# Designing a nanobody against an SCP domain-containing protein

Our target is an SCP domain-containing protein from Strongyloidea.

Target sequence: MRSILLVCLIATAYAGICPSNGGMNDQIRQKFLDVHNELRSLVANGKAKDGYGDYAPRAAAMNKLHSNTKGLGENIYMSSAAYDPVKAAEDASRSWFGELAQKGVGKDLTFSMKLFNNHVGHYTQMVWQSTKVIGCAVQSCPKMSLAVCNYKEAGNMLNAKIYETGTPCSKCPGGCSEGLCVV

Starting nanobody, numbered sequentially along the chain: QVQLQESGGGLVQAGDSLRLSCAASGRNIVLSAAGWFRQAPGKEREFVAASGTGTSYADSVKGRFTISRNNAKNTVYLQMNSLKPEDTAVYYCVAVLLRVNEVTGRVQTLVYWGQGTQVTVSS

Computed backbone of the complex, before any changes:
């Protein structure tokens, strides 16, 4: 049965192809977290260019993410990049985010079938308002890297808004840091 | 149901070209990323090429192989030029798909491997 590359067995699914000792560590997890929060802040503050020639709308309640090991939403990245998993974490995050500038999302932030079919779903998950936690890993293999992030709460709900527009932090229930809601 | 259809393998002479195809079909899917791996007799499966937001290649095939894809058809291709006997292997497509569940409204990530197609390059 050819089945599921992704199902929590990142090392196992690739066992015949990838040596299992890529070594996850706090630097790798922190790089994913830091880049996600950097890019969520960029969007929330209205500074991320959209492929349609304007900026993504400012977000009124974009949460700052925290790290954990469980998630339900997923982004996957495959690369022949070097065996530096910290660099792979950064490259994966920026590649997923690059969908905004390369393809565009527009100002109607409804996650429609049209938007889904435009191949921007990695970006939309990265900036999904209700997502608060990520869990990420890199598996380094000879000649390739595989990066996976899981998200909780999962984003990309059909016909839901990606995030609420408005002045950054104006609808945070608690504090604000760099345009992001903090507890 | 999602199905992968691989095609394009065969027996060729050194220096020839082949083009492999791997097409994903199903309702409400998009191809998120795709790649090719190969396994020669007596060897472990190895990475060949990947296509996501950009392309990546194993050193052994750079300049000779080109991965491309047609997102509208959810199809990935591997153009293999200047084939050498050491390229002889079973070639496996891997496809990373996103699918919308229309009942729940949720997007899920699915990963499928092809069944493999034999490429044999004679001297």
């Amino acid at each position: 049965m050819r089945s599921i590359l992704l199902v929590c067995l990142i090392a196992t699914a690739y066992a015949g192809i990838c040596p299992s000792n890529g070594g996850m560590n706090d630097q790798i997890r922190q790089k994913f977290l830091d880049v996600h929060n950097e890019l969520r802040s960029l969007v929330a503050n209205g500074k991320a260019k959209d492929g349609y020639g304007d900026y993504a709308p400012r977000a009124a309640a974009m949460n700052k993410l925290h790290s954990n090991t469980k998630g339900l939403g997923e982004n996957i990245y495959m690369s022949s990049a070097a065996y530096d998993p910290v660099k792979a974490a950064e490259d994966a995050s920026r590649s997923w985010f690059g969908e905004l500038a390369q393809k565009g999302v527009g100002k109607d932030l409804t996650f429609s079938m049209k938007l889904f079919n435009n191949h921007v779903g990695h970006y939309t998950q990265m900036v999904w308002q209700s997502t608060k936690v990520i869990g990420c890993a890199v598996q380094s293999c000879p000649k390739m890297s595989l990066a996976v992030c899981n998200y909780k709460e999962a984003g990309n709900m059909l016909n839901a808004k990606i995030y609420e527009t408005g002045t950054p932090c104006s609808k945070c229930p608690g504090g604000c840091s760099e345009g992001l809601c903090v507890v | 149901q999602v199905q992968l259809q691989e095609s394009g393998g065969g027996l060729v002479q050194a220096g020839d070209s082949l083009r492999l195809s791997c097409a994903a079909s199903g309702r409400n899917i998009v191809l998120s990323a795709a790649g090719w791996f190969r396994q020669a007799p007596g060897k472990e499966r190895e990475f060949v090429a990947a296509s996501g937001t950009g392309t990546s290649y194993a050193d052994s095939v750079k300049g000779r192989f080109t991965i491309s894809r047609n997102n509208a058809k959810n199809t990935v291709y591997l153009q293999m030029n200047s084939l050498k006997p050491e390229d002889t292997a079973v070639y496996y497509c891997v496809a990373v798909l996103l699918r919308v569940n229309e009942v729940t409204g949720r997007v899920q990530t699915l990963v499928y491997w092809g069944q493999g197609t034999q490429v044999t390059v004679s001297s």

Every structure and outcome here is computed rather than measured, with each effect judged by comparing scores of predicted interfaces.

## Trial 1: Positions 104, 106 and 109

We begin in the nanobody's CDR3, with phenylalanine in place of Thr104, tryptophan in place of Arg106 and methionine in place of Thr109. Thr104 grazes target Met157, Arg106 hydrogen-bonds to the backbone of target Ala154 and Gly155, and Thr109 rests against target Ile76.

The variant is far inferior by the score and yields no reliable complex. Added bulk or the loss of arginine's hydrogen bonds could be responsible.

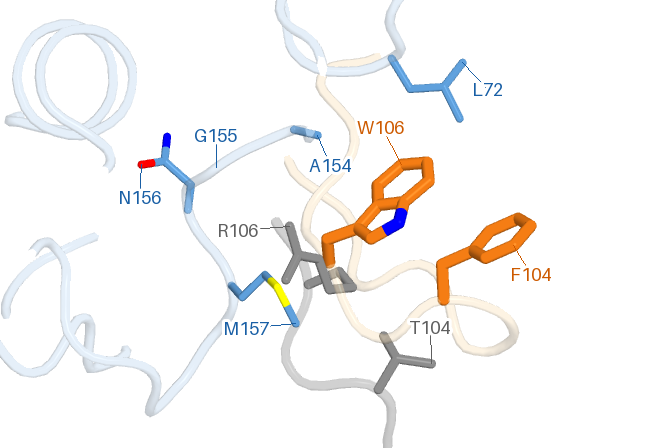
Tryptophan 106 and phenylalanine 104 near target Ala154, Gly155 and Met157, with old side chains gray, new ones orange and target residues blue. In every panel, a dashed line is a polar contact in that particular model; a bond that most other predictions lack is treated as absent in the text.

## Trial 2: Position 105

Next comes leucine in place of Gly105, a CDR3 residue whose backbone hydrogen-bonds to that of target Leu158.

The score is essentially unchanged, so the parent sequence, our best so far, stays. Leucine keeps the bond and leans on Leu158, while nanobody Val107 gains a backbone bond to target Asn156, all without predicted benefit.

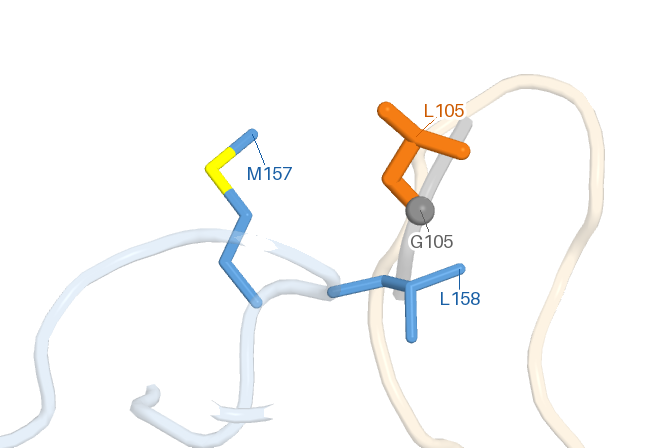
Leucine 105 beside target Met157 and Leu158.

## Trial 3: Positions 30, 32 and 53

Now take asparagine in place of Val30 and aspartate in place of Ser32 in CDR1, plus serine in place of Thr53 in CDR2. Val30 contacts target Phe116 and His119, while Ser32 and Thr53 hydrogen-bond to target His122 and Ser95, respectively.

By the score it is a draw, and we keep the parent sequence. Both hydrogen bonds survive, and Asn30 adds another to Phe116's backbone. These positions apparently tolerate small polar replacements.

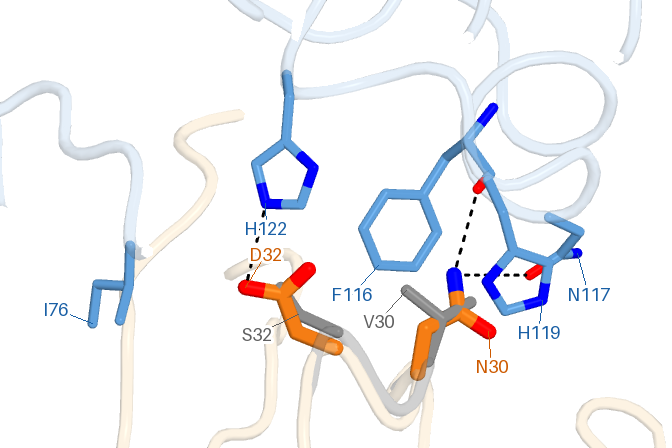
Asparagine 30 and aspartate 32 with target Phe116, His119 and His122.

## Trial 4: Positions 96, 99 and 111

In CDR3 we try threonine in place of Val96, aspartate in place of Arg99 and tyrosine in place of Val111. Val96 meets target Ile76, Arg99 brushes target Phe116, and Val111 has no consistent partner.

This design is far inferior by the score, with no dependable placement on the target. A hydroxyl against greasy Ile76 may be costly, though either other mutation could be responsible.

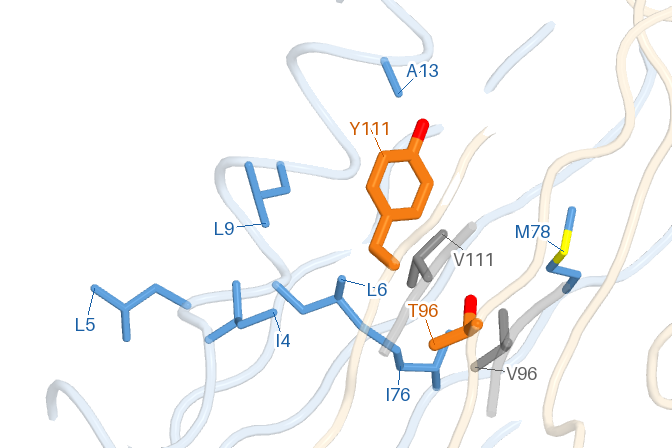
Tyrosine 111 and threonine 96 with target residues including Ile76 and Met78.

## Trial 5: Position 28

Here we have glycine in place of Asn28, which lies in CDR1 against target Met113.

The score holds level, and the parent sequence remains. Glycine only skims target Met113 and Phe116, suggesting that asparagine's contact contributes little.

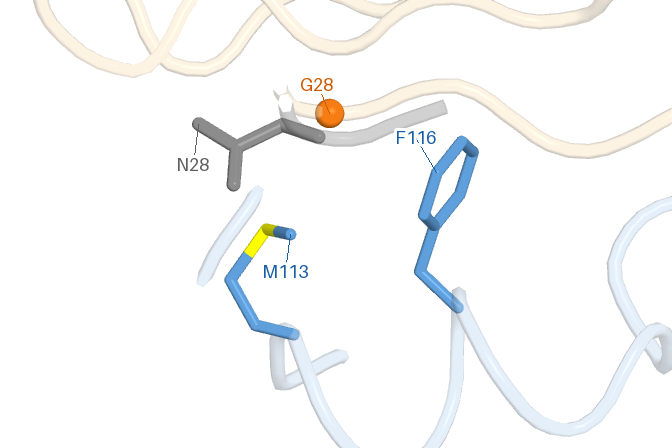
Glycine 28 near target Met113 and Phe116.

## Trial 6: Position 96

Consider isoleucine in place of Val96, the CDR3 neighbor of target Ile76.

The variant is superior by the score and becomes the parent sequence. Isoleucine keeps that contact and also reaches target Ile17 and Met78. One extra carbon probably fills this hydrophobic patch more completely, shielding more of it from water.

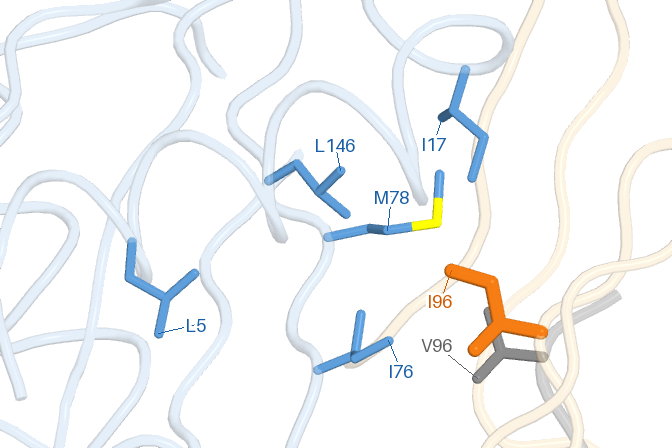
Isoleucine 96 among target Ile17, Ile76 and Met78.

## Trial 7: Positions 32, 52 and 54

We combine glycine in place of Ser32 in CDR1 with asparagine in place of Gly52 and serine in place of Gly54 in CDR2. Ser32 hydrogen-bonds to target His122, Gly52 grazes target Met78, and Gly54 touches nothing consistently.

By the score this combination is superior, and all three mutations carry forward. The His122 bond disappears and Ser54 only brushes target Ser95, but Asn52 lies against target Tyr77 and hydrogen-bonds to Met78's backbone. Nanobody Thr53 also gains a bond to Ser95's backbone. Firmer anchoring of CDR2 is a plausible explanation, though no mutation is isolated.

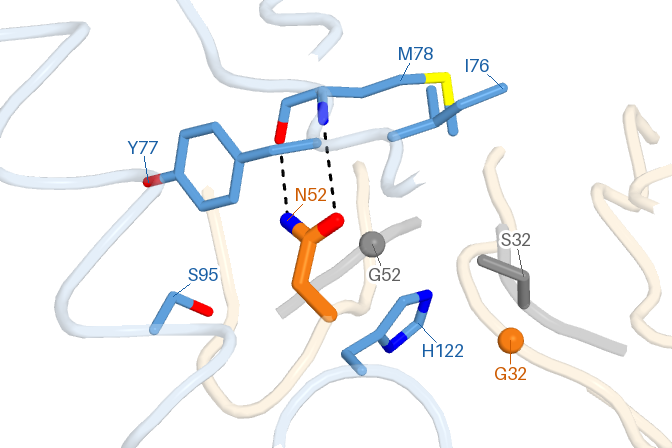
Asparagine 52 and glycine 32 with target Tyr77, Met78 and His122.

## Trial 8: Positions 28, 30 and 98

Next are glycine in place of Asn28, proline in place of Val30 and, in CDR3, serine in place of Leu98. Asn28 touches target Met113, Val30 contacts target Phe116, Asn117 and His119, and Leu98 also presses on Phe116.

The result is far inferior by the score, and no convincing complex emerges. Gly28 was tolerated earlier, so suspicion falls on proline constraining CDR1 or serine removing hydrophobic cover from Phe116.

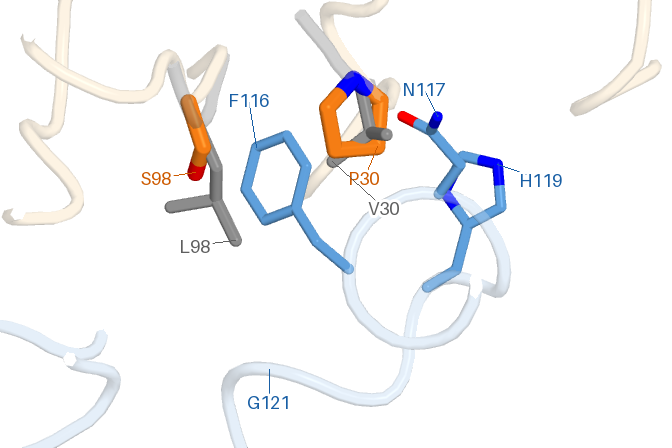
Proline 30 and serine 98 near target Phe116, Asn117 and His119.

## Trial 9: Positions 30, 58 and 98

Now try alanine in place of Val30, methionine in place of Ala58 and phenylalanine in place of Leu98. Val30 and Leu98 share target Phe116, while Ala58 in CDR2 skims target Ser80.

The score marks this design as far inferior, with its position on the target uncertain. The fit around Phe116 may depend on side-chain size and shape, but we cannot separate the three mutations.

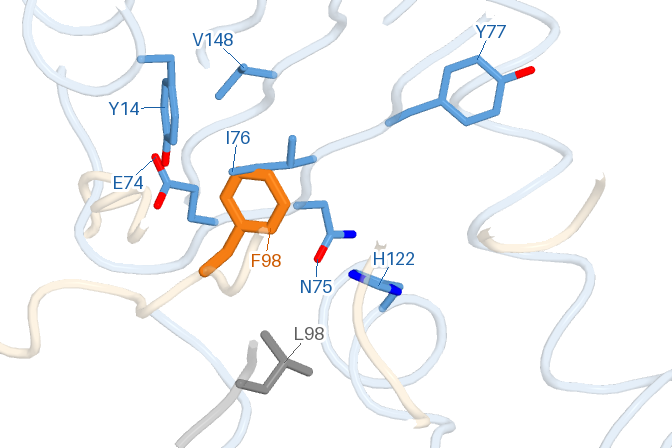
Phenylalanine 98, laid onto the earlier design's pose, with target Glu74, Ile76 and His122.

## Trial 10: Position 99

We reverse a charge in CDR3, with glutamate in place of Arg99, which scarcely contacts target Phe116.

The two designs are comparable by the score, so arginine stays. Glutamate is equally peripheral, although nanobody Leu98 now reaches target Gly121. Charge here seems to matter little.

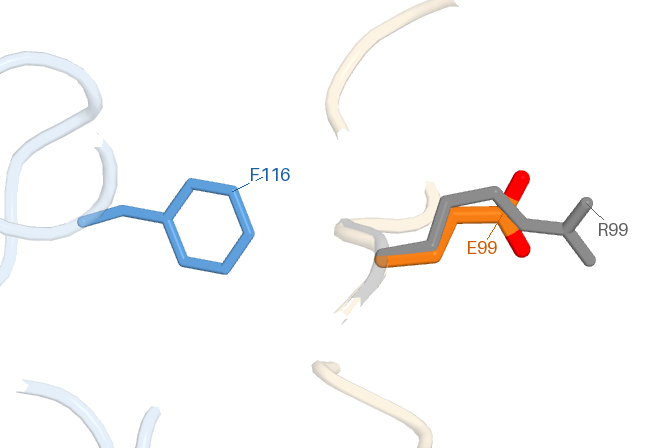
Glutamate 99 near target Phe116.

## Trial 11: Position 105

We return to leucine in place of Gly105, the backbone partner of target Leu158, in the current parent sequence.

Again the score shows no real difference, and glycine stays. Leucine preserves the bond and adds contact with Leu158, which may be too exposed to contribute much.

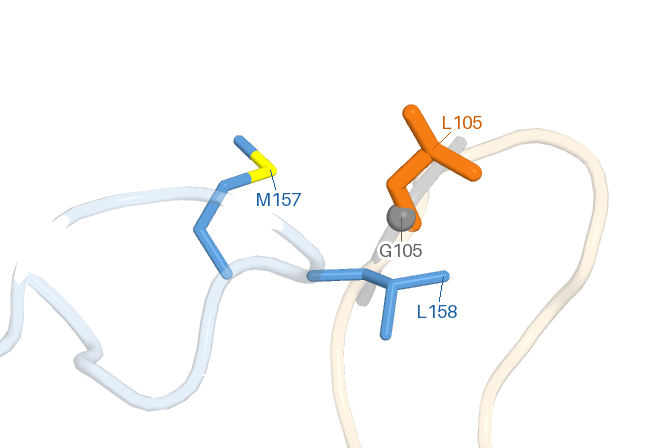
Leucine 105 with target Met157 and Leu158.

## Trial 12: Positions 58, 101 and 105

This trial joins tyrosine in place of Ala58, aspartate in place of Asn101 and leucine in place of Gly105. Ala58 grazes target Ser80, Asn101 in CDR3 has no regular partner, and Gly105 bonds to target Leu158.

Together they are superior by the score, giving a new parent sequence. Leu105 behaves as before, Tyr58 only grazes Ser80, and Asp101 stays clear of the target, so these contacts do not explain the gain. CDR2 does rearrange: Thr53 shifts toward target Glu99 and His119, and Ser54 takes over the bond to target Ser95's backbone.

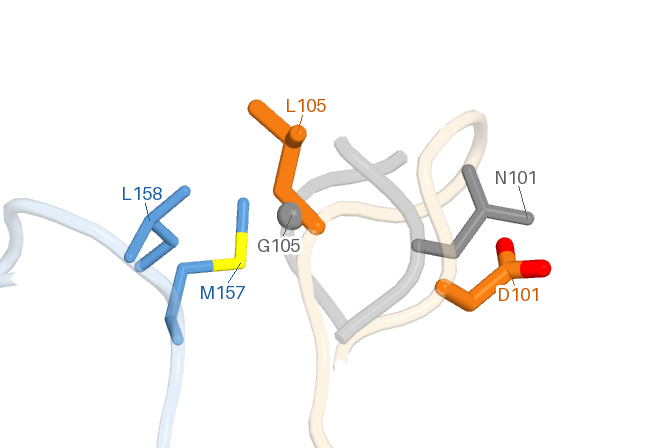
Leucine 105 and aspartate 101 with target Met157 and Leu158.

## Trial 13: Positions 29, 52 and 53

Take leucine in place of Ile29, valine in place of Asn52 and asparagine in place of Thr53. Ile29 in CDR1 brushes target Phe116 and Asn117, Asn52 engages target Tyr77 and Met78, and Thr53 meets target Glu99 and His119.

This variant is inferior by the score. Leu29 remains marginal, and Asn53 makes only glancing contacts. Val52 still touches Tyr77, but its side chain cannot hydrogen-bond to Met78. Nanobody Ser54 and Thr55 also lose bonds to target Ser95, suggesting that CDR2 loosens.

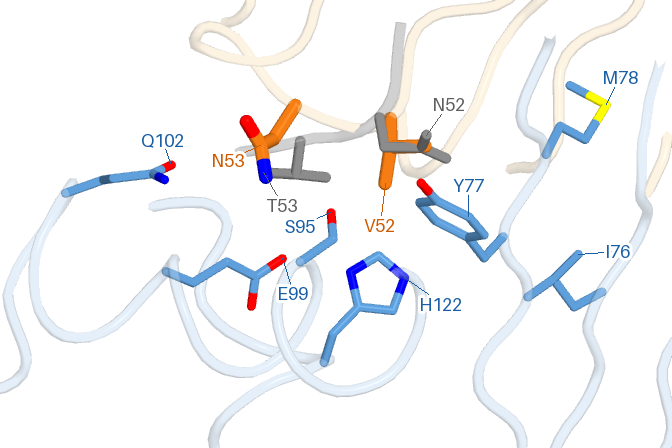
Asparagine 53 and valine 52 near target Tyr77, Met78, Ser95 and Glu99.

## Trial 14: Position 52

Now for a single mutation, threonine in place of Asn52, which contacts target Tyr77 and bonds to target Met78's backbone.

Threonine proves inferior by the score. It keeps the Tyr77 contact but loses the bond, and nanobody Thr53 slips off target Glu99 and His119. Asparagine's amide probably has the reach and geometry to hold this loop in position.

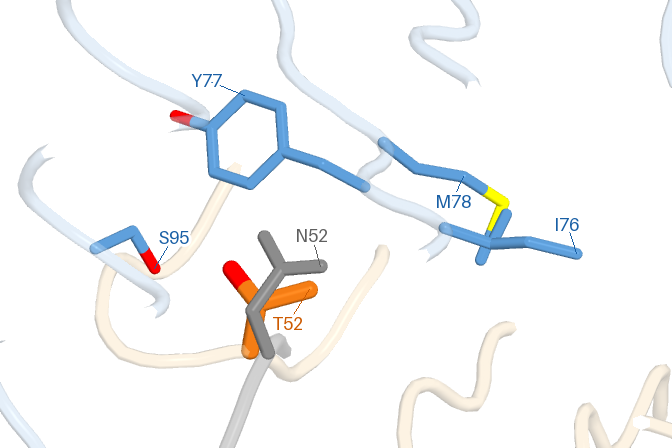
Threonine 52 beside target Tyr77 and Met78.

## Trial 15: Positions 52, 53 and 54

Staying in CDR2, we put serine in place of Asn52, serine in place of Thr53 and arginine in place of Ser54. Asn52 bonds to target Met78, Thr53 contacts target Glu99 and His119, and Ser54 bonds to target Ser95.

By the score, the trio is inferior. Ser52 retains the Met78 bond and Ser53 bonds to Glu99, but Arg54 merely rests on target Ser95 and Gln102, and nanobody Thr55 lets go of Ser95. The Met78 bond is apparently insufficient without the network around Ser95.

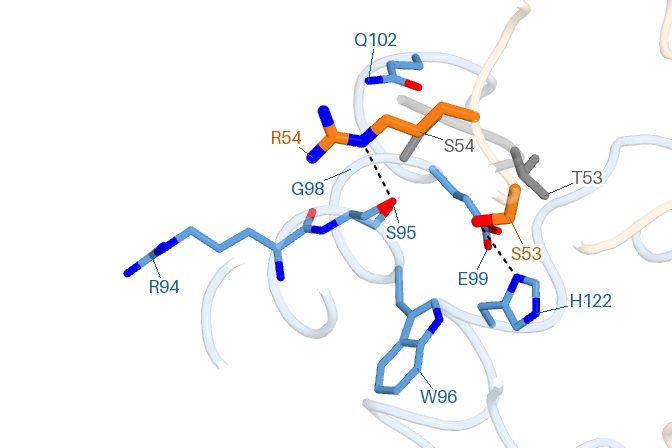
Serine 53 and arginine 54 with target Ser95, Glu99 and Gln102.

## Trial 16: Position 96

What about leucine in place of Ile96, which spans target Ile17, Ile76 and Met78?

The score calls them about even, and isoleucine stays. Leucine retains only the Ile76 contact, but framework Phe37 now meets Ile17 and nanobody Leu98 reaches target His122, perhaps compensating.

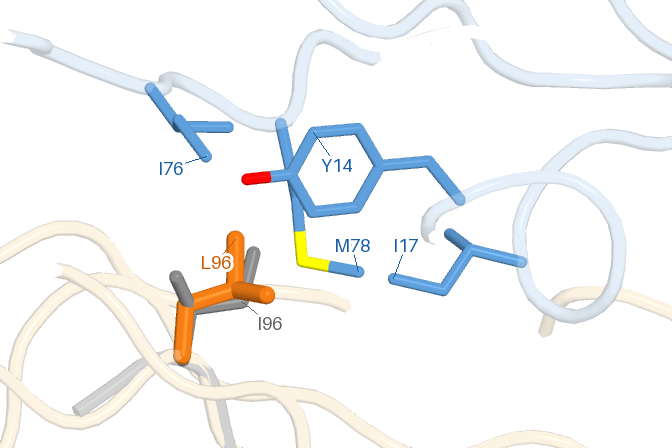
Leucine 96 with target Ile17, Ile76 and Met78.

## Trial 17: Positions 30, 52 and 53

Here are isoleucine in place of Val30, glycine in place of Asn52 and serine in place of Thr53. Val30 touches target Phe116, Asn117 and His119, Asn52 engages target Tyr77 and Met78, and Thr53 meets target Glu99 and His119.

The design comes out far inferior by the score. Ile30 loses Asn117, Gly52 has no lasting contact, and Ser53 moves against target Ser95. Nanobody Ser54 and Thr55 lose bonds to Ser95, while Ser56 gains one to target Ser80. CDR2 seems to slide, plausibly because its anchor is gone.

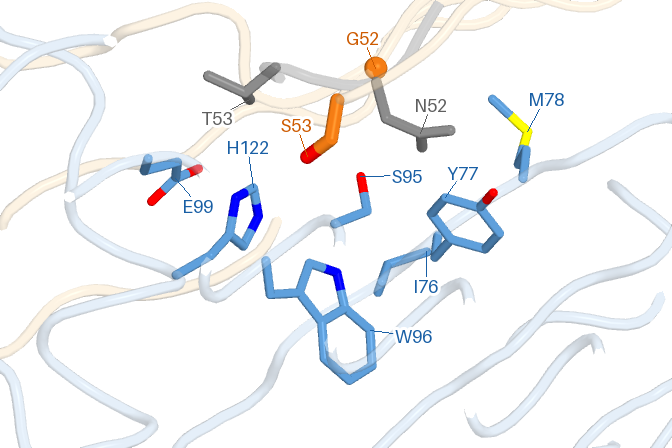
Serine 53 and glycine 52 near target Tyr77, Met78 and Ser95.

## Trial 18: Positions 35, 54 and 96

We try leucine in place of Gly35, proline in place of Ser54 and leucine in place of Ile96. Gly35 in CDR1 skims target Met78, Ser54 bonds to target Ser95, and Ile96 contacts target Ile17, Ile76 and Met78.

By the score this set is far inferior. Both leucines contact Met78, while nanobody Ala50 loses it. Pro54, lacking a hydroxyl and a backbone NH, forfeits the Ser95 bonds. Since Leu96 alone was tolerated, proline or crowding by Leu35 is the likelier cause.

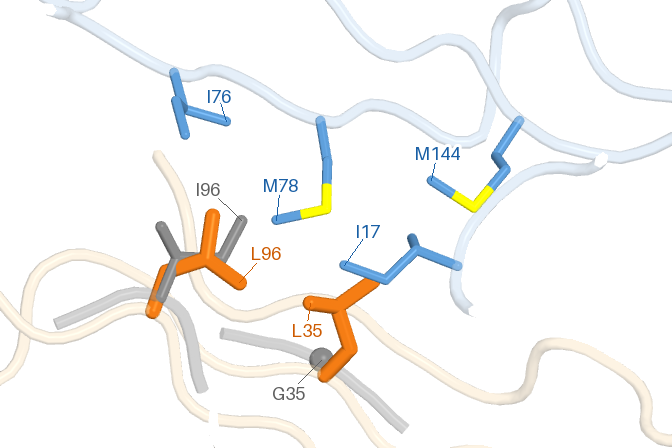
Leucines 96 and 35 with target Ile17, Ile76, Met78 and Met144.

## The resulting design

Our best design comes from trial 12 and carries Gly32, Asn52, Ser54, Tyr58, Ile96, Asp101 and Leu105. It is far superior to the start by the score, with a confidently predicted interface.

Final sequence: QVQLQESGGGLVQAGDSLRLSCAASGRNIVLGAAGWFRQAPGKEREFVAASNTSTSYYDSVKGRFTISRNNAKNTVYLQMNSLKPEDTAVYYCVAILLRVDEVTLRVQTLVYWGQGTQVTVSS

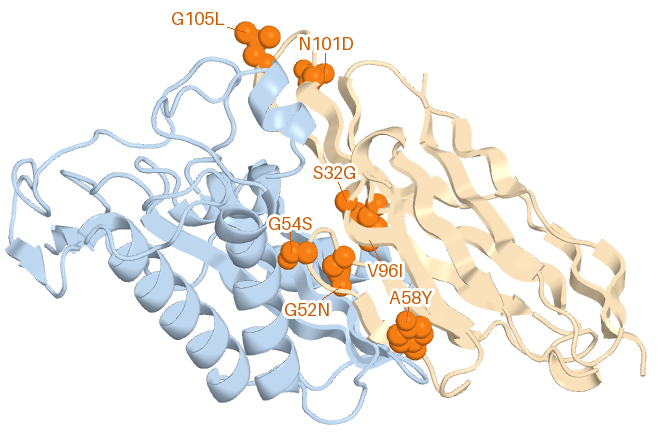
The final complex, with the target pale blue, the nanobody pale orange and mutated side chains as orange spheres.

## What this target wants

The predictions favor hydrophobic cover on two patches. Target Ile17, Ile76 and Met78 suit isoleucine or leucine at nanobody position 96. Target Phe116 is surrounded by nanobody Val30, Leu98, Val100 and Val107, and both combinations that replace Leu98 fare very poorly.

In CDR2 they favor compact polar side chains: Asn52 against target Tyr77 and Met78's backbone, with Ser54 and Thr55 bonding to target Ser95. In CDR3, backbone bonds from positions 105 and 107 hold target Leu158 and Asn156, while nanobody positions 28 and 99 appear forgiving.

The predictions argue against replacing Asn52. Less certainly, because these come only in combinations, they disfavor proline at 30 or 54, arginine at 54, a polar residue at 96, and bulky hydrophobic residues at 35 or 106.